A Helical Minibinder for a DUF309 Protein

A tryptophan marks one end of the site considered here, on a DUF309 domain-containing protein from Paenibacillaceae. From it, a stretch of hydrophobic and histidine side chains leads to a cluster of arginines.

Target sequence: MSRYPDEYVQYLIYFHADRDYFECHEVLEEYWKEHPEDPRGGAYVVLIQIAVASYHERRGRRSGAAKMLQGAVERLARTSLAPLGLDQEETLARLEKRLRELEAGDKPFEDLNLPIADPELLDLCREQCRGRADWERPSPMEDLFLLNKHTLRDRSGVIAERLRQKELRLAERRSSSRPGQAEGQ

Starting binder, 69 residues: GHSKEDTMMMVIIKFRFLVEAVTDRLAEIFSEAVDDGLTPKELFEALEEFGPDASEAIEKFKKYVKDSQ

The predicted pose of the binder on its target:
Amino acid sequence: MSRYPDEYVQYLIYFHADRDYFECHEVLEEYWKEHPEDPRGGAYVVLIQIAVASYHERRGRRSGAAKMLQGAVERLARTSLAPLGLDQEETLARLEKRLRELEAGDKPFEDLNLPIADPELLDLCREQCRGRADWERPSPMEDLFLLNKHTLRDRSGVIAERLRQKELRLAERRSSSRPGQAEGQ
Amino acid sequence: GHSKEDTMMMVIIKFRFLVEAVTDRLAEIFSEAVDDGLTPKELFEALEEFGPDASEAIEKFKKYVKDSQ
Repeated sequence: MSRYPDEYVQYLIYFHADRDYFECHEVLEEYWKEHPEDPRGGAYVVLIQIAVASYHERRGRRSGAAKMLQGAVERLARTSLAPLGLDQEETLARLEKRLRELEAGDKPFEDLNLPIADPELLDLCREQCRGRADWERPSPMEDLFLLNKHTLRDRSGVIAERLRQKELRLAERRSSSRPGQAEGQ
Repeated sequence: GHSKEDTMMMVIIKFRFLVEAVTDRLAEIFSEAVDDGLTPKELFEALEEFGPDASEAIEKFKKYVKDSQ
């Protein structure tokens, strides 16, 4: 087993290649929940905040993105990214610059790239993204599925089952309703 | 374990995704209803009839609509 969890490596590939910031959050949060013994928990939270900020900034939600990114910057004062093979000072500098740009509101969206300091980690990520998406490509801004995963990822099977149950309840009410009685909606 | 602060941040992230999804769905409903001849005022009044349980979501939706115009 390498010193980096597979889920963290997948986070880096989602973040820098696919530009799938929603999946960055999903995969790393799941690992974080299931491994409280990993002492790098605070660092994973910072990385999740960065991905979530990038997701919302890309969608034009500058205020929410800035709040999330400010939280990541504050957490970095007490949390090291070095155990995850990232350059702490350069990461902080990039986040602070982006926060100033968000607050000023004078730049179009541009993806962040996290500075990987461990060359073995960088090589691993570049190898695993071959045939998938180019490392550090800009977000595919016309991919509406990617930009809107918060609605699609959370809902498909659950929504279908809720609709089936709602229809069953309405059918039961109609078979027992009297004319003019208020109907449950 | 995880600190209370870290757990709260994970919850805040989920709340933010939920608010974004609700806002997108309301914007879709809003756009369709306006195309059908309703006014924004009528739509906000209809939303407010959901009572106090919906009031915070309504205020965030109003801000979101204003920011997107």

All structures and binding effects here come from models, and experiments might show something different. Every mutation is in the binder, and each variant is compared with the parent, the best design up to that point. At the start, the binder lies against the target mainly through its first helix.

1. What does p.Asp24Tyr do on this helix? Prediction: the mutation is computed to be unfavorable. Asp24 forms salt bridges with target Arg59 and Arg61 and a hydrogen bond with His150, whereas the variant cannot be placed reliably. A bulky, neutral ring probably makes a poor substitute for a small acid between these arginines.

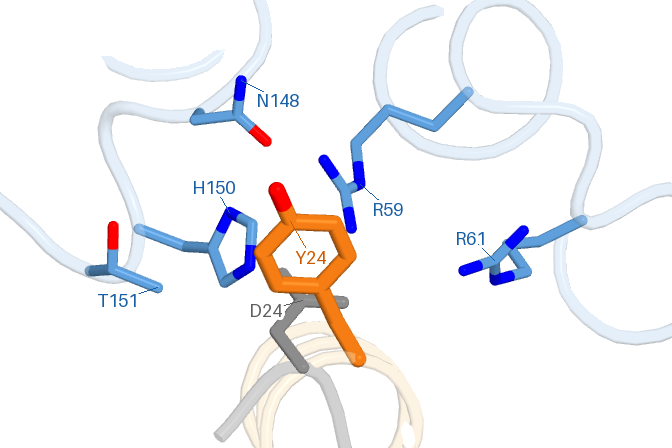
The p.Asp24Tyr variant is laid onto the parent's pose near Arg59, Arg61 and His150, with the old side chain gray, the new one orange and target residues blue. Dashes in these pictures mark polar contacts in a single prediction; the text follows the consensus of the predictions, so the two can differ.

2. How does the neighboring position respond to p.Arg25Gln? Prediction: it is predicted to be neutral, so the parent stays. Arg25 sits near another positive charge, target Arg155, while glutamine makes no lasting contact. Binder Arg16 also trades packing against target His56 for a hydrogen bond to the Gly64 backbone. Any relief from repulsion seems too small to matter.

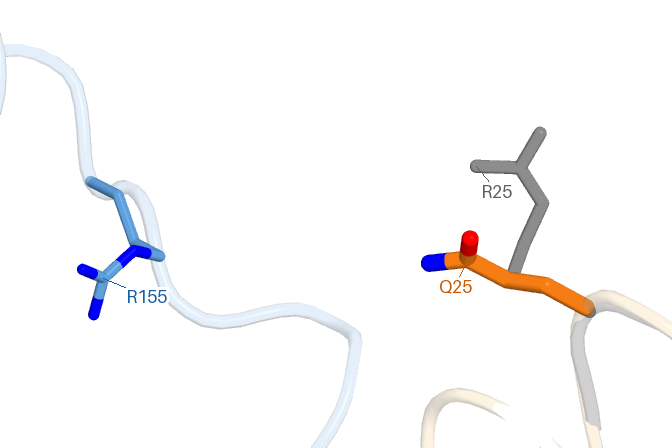
The p.Arg25Gln mutation is shown with target Arg155.

3. What follows from p.His2Lys/p.Glu5Asp/p.Glu20Tyr? Prediction: the variant ranks about level with the parent and is not kept. Lys2 still rests on target Trp32 but lacks histidine's hydrogen bond to that backbone and its packing against Lys33 and Pro36. Asp5 loses the salt bridge to target Arg78 and only grazes Arg75. Tyr20 packs against target His56 and Arg61, giving up glutamate's salt bridges to Arg59 and Arg61. New contacts may compensate: binder Gly1, Ala21 and Thr23 engage target Pro36, His150 and Arg61, respectively.

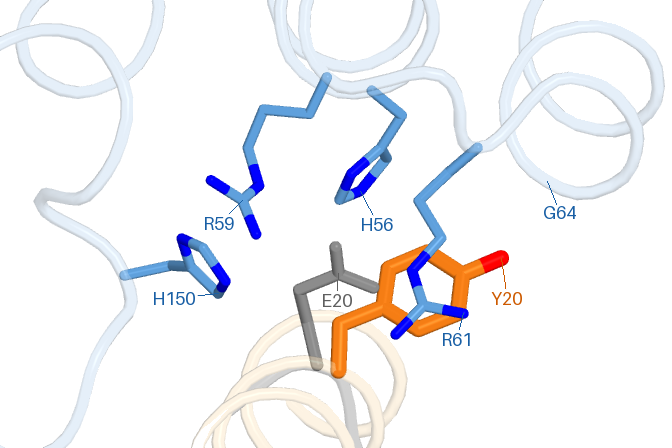
The p.Glu20Tyr mutation is shown among target His56, Arg59, Arg61 and His150.

4. What happens in the middle of the helix with p.Phe17Thr? Prediction: predicted affinity decreases, and no dependable binding arrangement emerges. Phe17 nestles among target Phe22, His25, Val52, Tyr55, His56 and His150. Threonine is short and partly polar, so it presumably leaves this largely aromatic pocket unfilled.

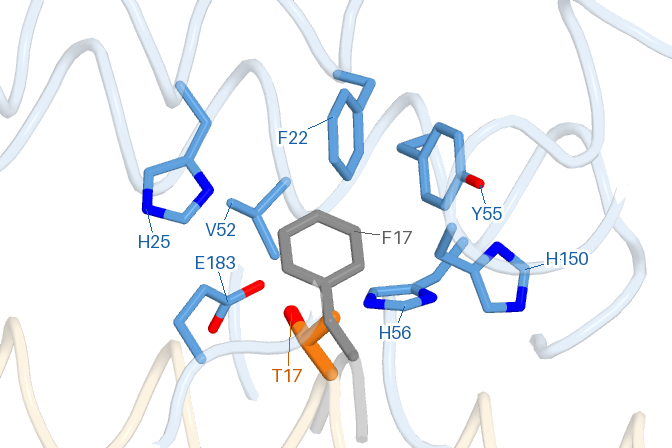
The p.Phe17Thr mutation is shown with target Phe22, His25, Tyr55 and His56.

5. How does p.His2Lys/p.Ile13Met/p.Asp24His fare? Prediction: it is a poorer predicted binder, with an uncertain placement. In the parent, His2 holds target Trp32, Ile13 packs against target His25, Val52 and Met68, and Asp24 pairs with the arginines. Lys2 is tolerated in variant 3, so suspicion falls on the reshaped hydrophobic side chain or the lost acid, which this variant cannot separate.

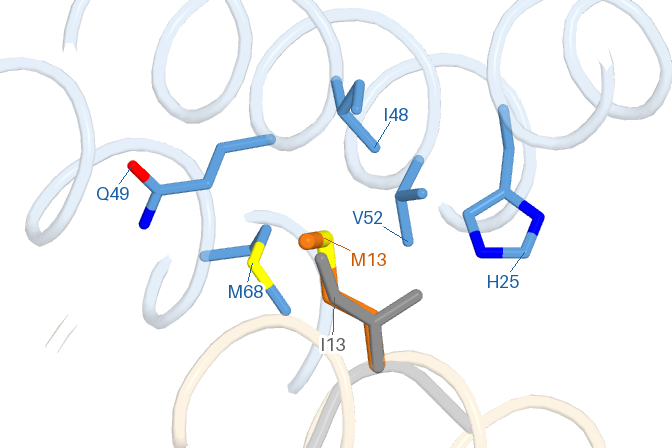
The p.Ile13Met mutation is shown near target His25, Val52 and Met68.

6. Where does p.Glu5Asp/p.Ile13Ala/p.Arg25Val land? Prediction: it ranks lower, and the model finds no convincing complex. Asp5 and the removal of Arg25 have each appeared without a net penalty. That makes Ala13 the likeliest cause, since a methyl group cannot fill the space isoleucine occupies beside target Val52 and Met68, but the mutation is not tested alone.

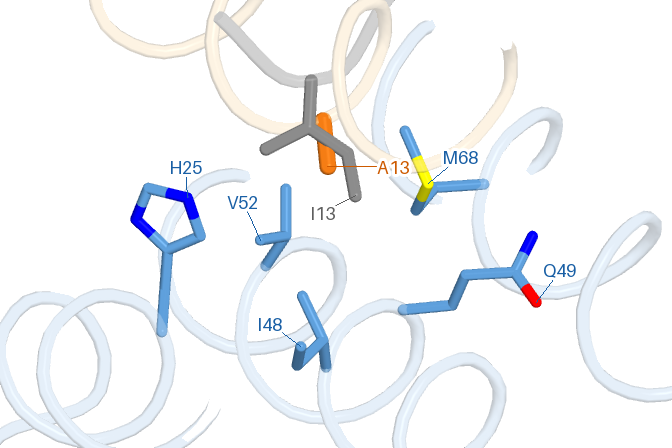
The p.Ile13Ala mutation is laid onto the parent's pose beside target His25, Val52 and Met68.

7. What should we expect of p.His2Ile/p.Lys14Gln/p.Ala21His? Prediction: the combination is predicted to be deleterious, leaving the binder's position unresolved. Isoleucine lacks the ring that His2 lays against target Trp32. Glutamine cannot reproduce the salt bridge from Lys14 to target Glu29, although it removes a like charge near Lys33. Histidine adds bulk where Ala21 just brushes target His150. Any of these could contribute.

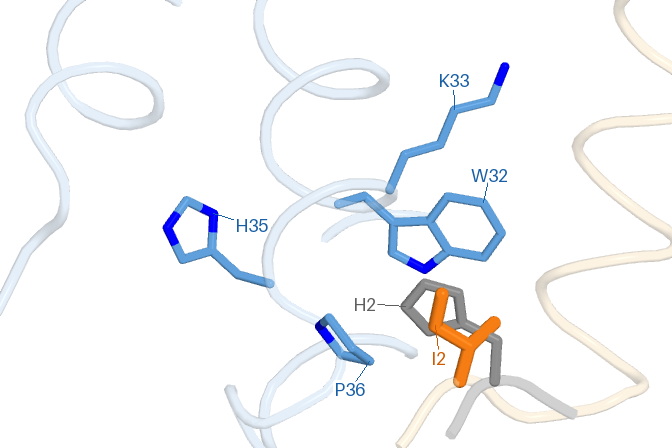
The p.His2Ile mutation is laid onto the parent's pose near target Trp32, Lys33 and Pro36.

8. What about p.Glu5Ile, near the start of the helix? Prediction: predicted affinity falls, and no trustworthy complex forms in the model. Glu5 makes a salt bridge with target Arg78, but variant 3 loses that too and holds its rank. The difference may be that aspartate keeps a negative charge near target Arg75 and Arg78, whereas isoleucine offers them only hydrocarbon.

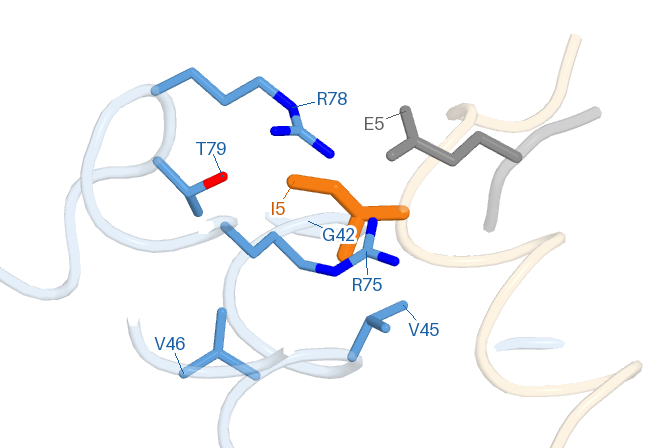
The p.Glu5Ile variant is laid onto the parent's pose near target Val45, Arg75 and Arg78.

9. How does the target receive p.Lys14Met/p.Phe17Leu/p.Glu20His? Prediction: the set is computed to be unfavorable, with no well-defined docking. It removes the charges that pair Lys14 with target Glu29 and Glu20 with target Arg59 and Arg61, and replaces the ring in the aromatic pocket. Leucine may fit there less well despite being hydrophobic, though its share of the loss is unknown.

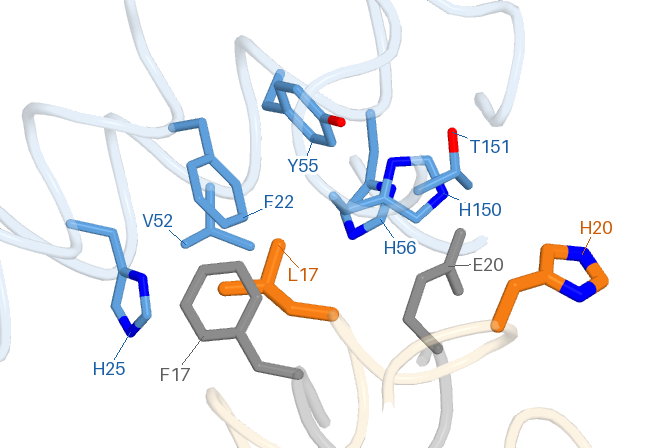
The p.Phe17Leu/p.Glu20His mutations are shown with target Phe22, Tyr55, His56 and His150.

10. What does p.Phe17Arg do by itself? Prediction: this variant ranks below the parent and cannot be positioned with confidence. Arginine has length and a flat end, but it brings a charge to where phenylalanine packs against target Phe22, Val52 and Tyr55. Size alone apparently does not satisfy this pocket.

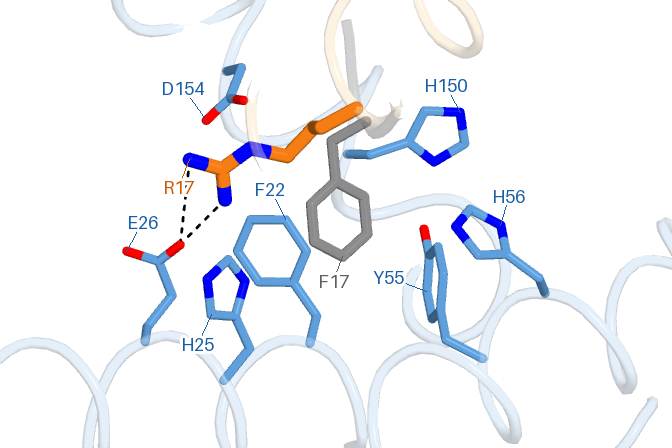
The p.Phe17Arg mutation is shown among target Phe22, His25, Glu26 and Tyr55.

11. And p.Lys14Leu/p.Arg16Ser/p.Phe17Leu? Prediction: the result is a poorer predicted binder, whose orientation remains in doubt. Leu14 cannot form the salt bridge to target Glu29, and serine is probably too short to copy the packing of Arg16 against target His56 and Gly64. Because leucine at 17 again arrives with the loss of Lys14, their effects remain entangled.

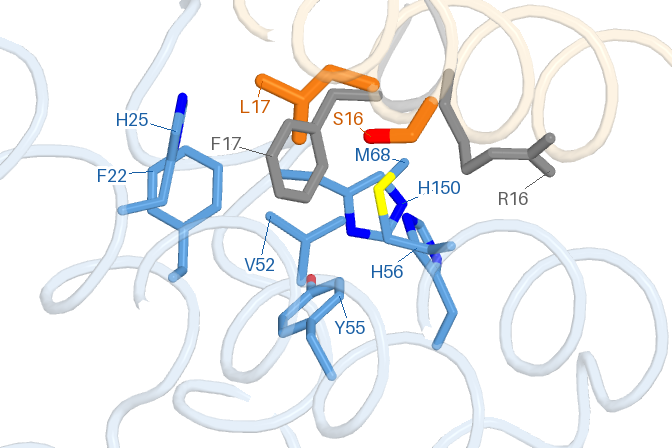
The p.Arg16Ser/p.Phe17Leu mutations are laid onto the parent's pose near target Phe22, His56 and Met68.

12. What comes of p.Arg16Met? Prediction: it is predicted to be beneficial, and the variant becomes the parent. Methionine keeps arginine's packing against target His56 and Gly64 and adds Met68. A long, neutral chain plausibly suits a spot near both hydrophobic and positive target residues. The binder also shifts: Asp24 gains a hydrogen bond to target Ser63 and Ala27 meets target Lys67, while Phe17 leaves target His56. Binder Glu20 loses its packing against His56 and Arg59 and gains a backbone hydrogen bond with Arg61.

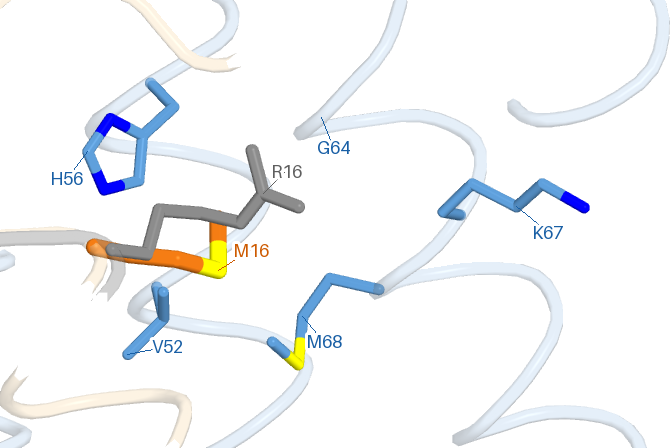
The p.Arg16Met mutation is shown with target His56, Gly64 and Met68.

13. How does p.His2Val affect the N-terminal loop? Prediction: predicted affinity decreases, with no credible placement for the variant. His2 packs against target Trp32 and Pro36 and hydrogen-bonds to the Trp32 backbone. Valine, like the isoleucine in variant 7, has no side-chain donor and branches close to the backbone. The longer, polar lysine of variant 3 may be better able to rest on the tryptophan.

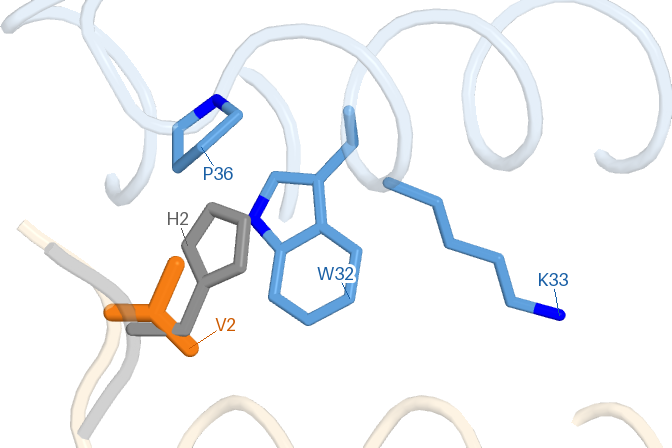
The p.His2Val variant is laid onto the parent's pose beside target Trp32 and Pro36.

14. What is the effect of p.Glu20Ala? Prediction: predicted affinity increases greatly, and this variant is the new parent. In its parent, Glu20 contributes only a backbone hydrogen bond with target Arg61. Alanine packs against target His150, and the binder shifts again: Ala21 also meets His150, Phe17 regains target His56, and Met9 regains target Val45. The recent contacts with target Met68, Ser63 and Lys67, made by Met16, Asp24 and Ala27, disappear. A small side chain probably lets the helix seat more snugly, which the tyrosine and histidine tried here might not allow.

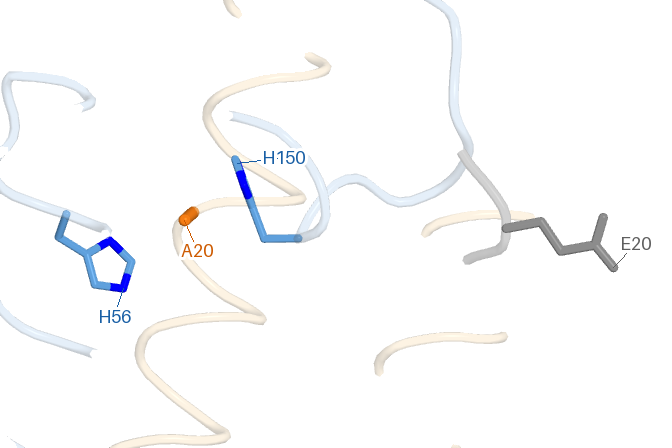
The p.Glu20Ala mutation is shown near target His56 and His150, with the old binder laid onto the new pose.

15. What do we get from p.Thr7Val/p.Phe30Tyr/p.Pro52Glu? Prediction: the variant is a better predicted binder, and all three mutations are carried forward. Val7, like threonine, only skims target Trp32, and positions 30 and 52 make no persistent target contact before or after. Binder Glu49 gains packing against target Arg153, while binder Asp36 loses a salt bridge to target Lys166. These contacts do not clearly explain the gain. Removing a proline might steady the second helix, but no single mutation can be credited.

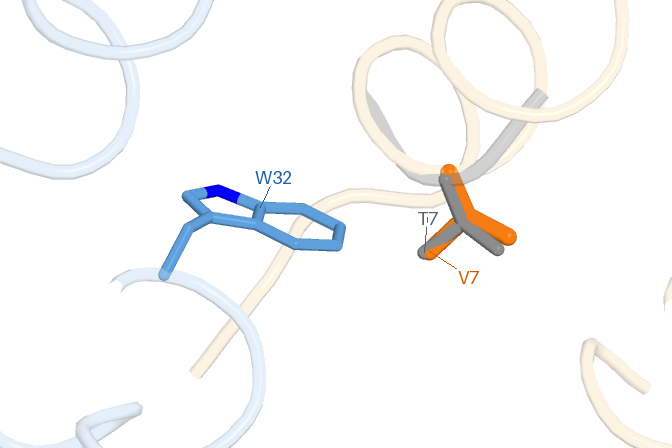
The p.Thr7Val mutation is shown beside target Trp32.

16. What does the charge reversal p.Glu56Lys do in the second helix? Prediction: it is computed to be neutral and is not retained. Neither side chain keeps in touch with the target, which probably explains why the sign of the charge matters so little.

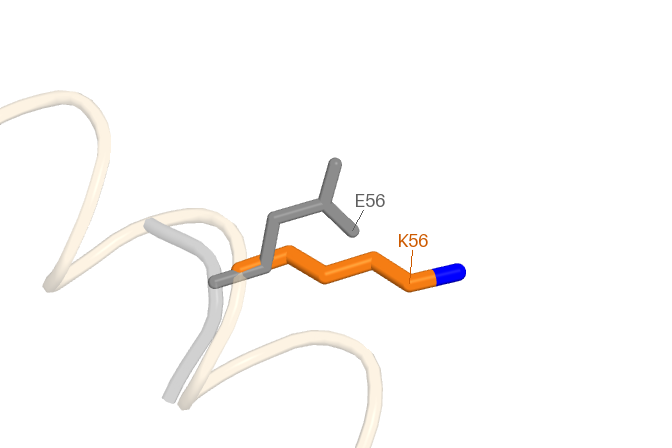
The p.Glu56Lys mutation is shown, with no target residue close enough to draw.

17. How about p.Phe44Leu, in the same helix? Prediction: the rank is essentially unchanged, and the parent stands. Neither phenylalanine nor leucine engages the target here, and the binder appears to tolerate this exchange of hydrophobic side chains.

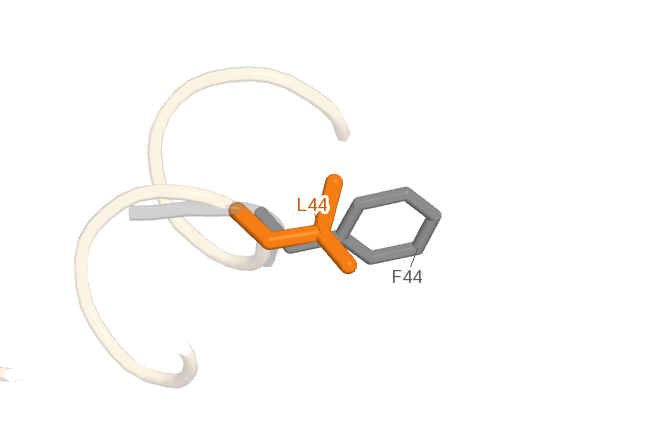
The p.Phe44Leu mutation is shown, with no target residue within drawing range.

18. What happens with p.Phe17Asn? Prediction: the mutation is predicted to be deleterious. Asparagine hydrogen-bonds to target His56 but forfeits the ring's packing throughout the pocket. Binder Ala20 gains contact with target Arg61, and binder Tyr64 with target Lys33. These additions apparently cannot repay the loss of the buried aromatic surface.

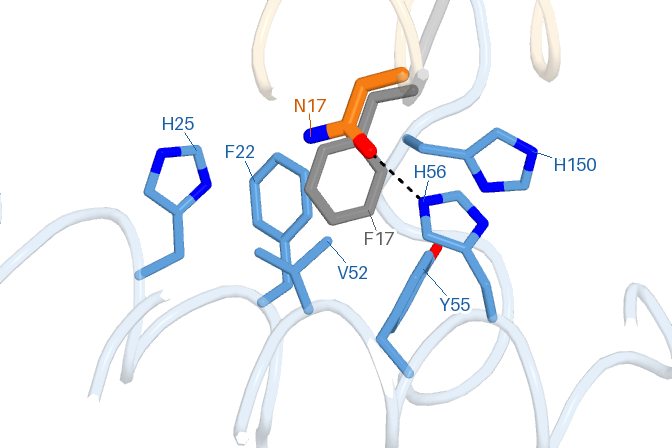
The p.Phe17Asn mutation is shown among target Phe22, Tyr55, His56 and His150.

The best design is variant 15, which carries p.Thr7Val/p.Arg16Met/p.Glu20Ala/p.Phe30Tyr/p.Pro52Glu. It is a far better predicted binder than the starting design, and its interface is modelled with confidence.

Final sequence: GHSKEDVMMMVIIKFMFLVAAVTDRLAEIYSEAVDDGLTPKELFEALEEFGEDASEAIEKFKKYVKDSQ

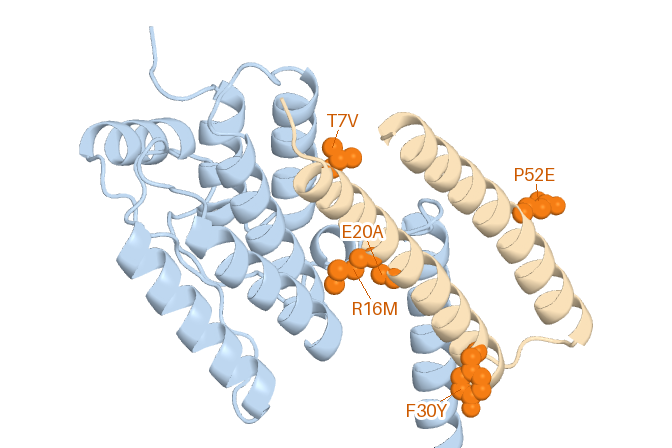
The whole final complex is shown with the target pale blue, the binder pale orange and the side chains that differ from the start as orange spheres.

What, then, does this target want? The predictions favor a helix with phenylalanine at 17, filling the pocket around target Phe22, His25 and Tyr55. Binder Met9, Met10 and Ile13 extend the hydrophobic strip across target Val45, Ile48, Val52 and Met68, though none is varied alone. Position 16 does better with methionine than arginine, and position 20 with a small alanine.

Around this core, the predictions favor histidine at 2 against target Trp32 and acids at 5 and 24, facing target Arg78 and the Arg59 and Arg61 pair. The final model also pairs binder Asp6 with target Arg75 and binder Lys14 with target Glu29. Further along, binder Glu28, Glu32, Glu49 and Asp53 meet target Arg153, Arg155 and Arg162, although these acids are never tested.

The modelled outcomes argue against small, polar or charged replacements for Phe17, branched hydrophobic residues at 2 and 5, and a bulky ring in place of Asp24. They also warn against assuming that every starting salt bridge is needed, since the largest predicted gain comes from replacing an acid with alanine.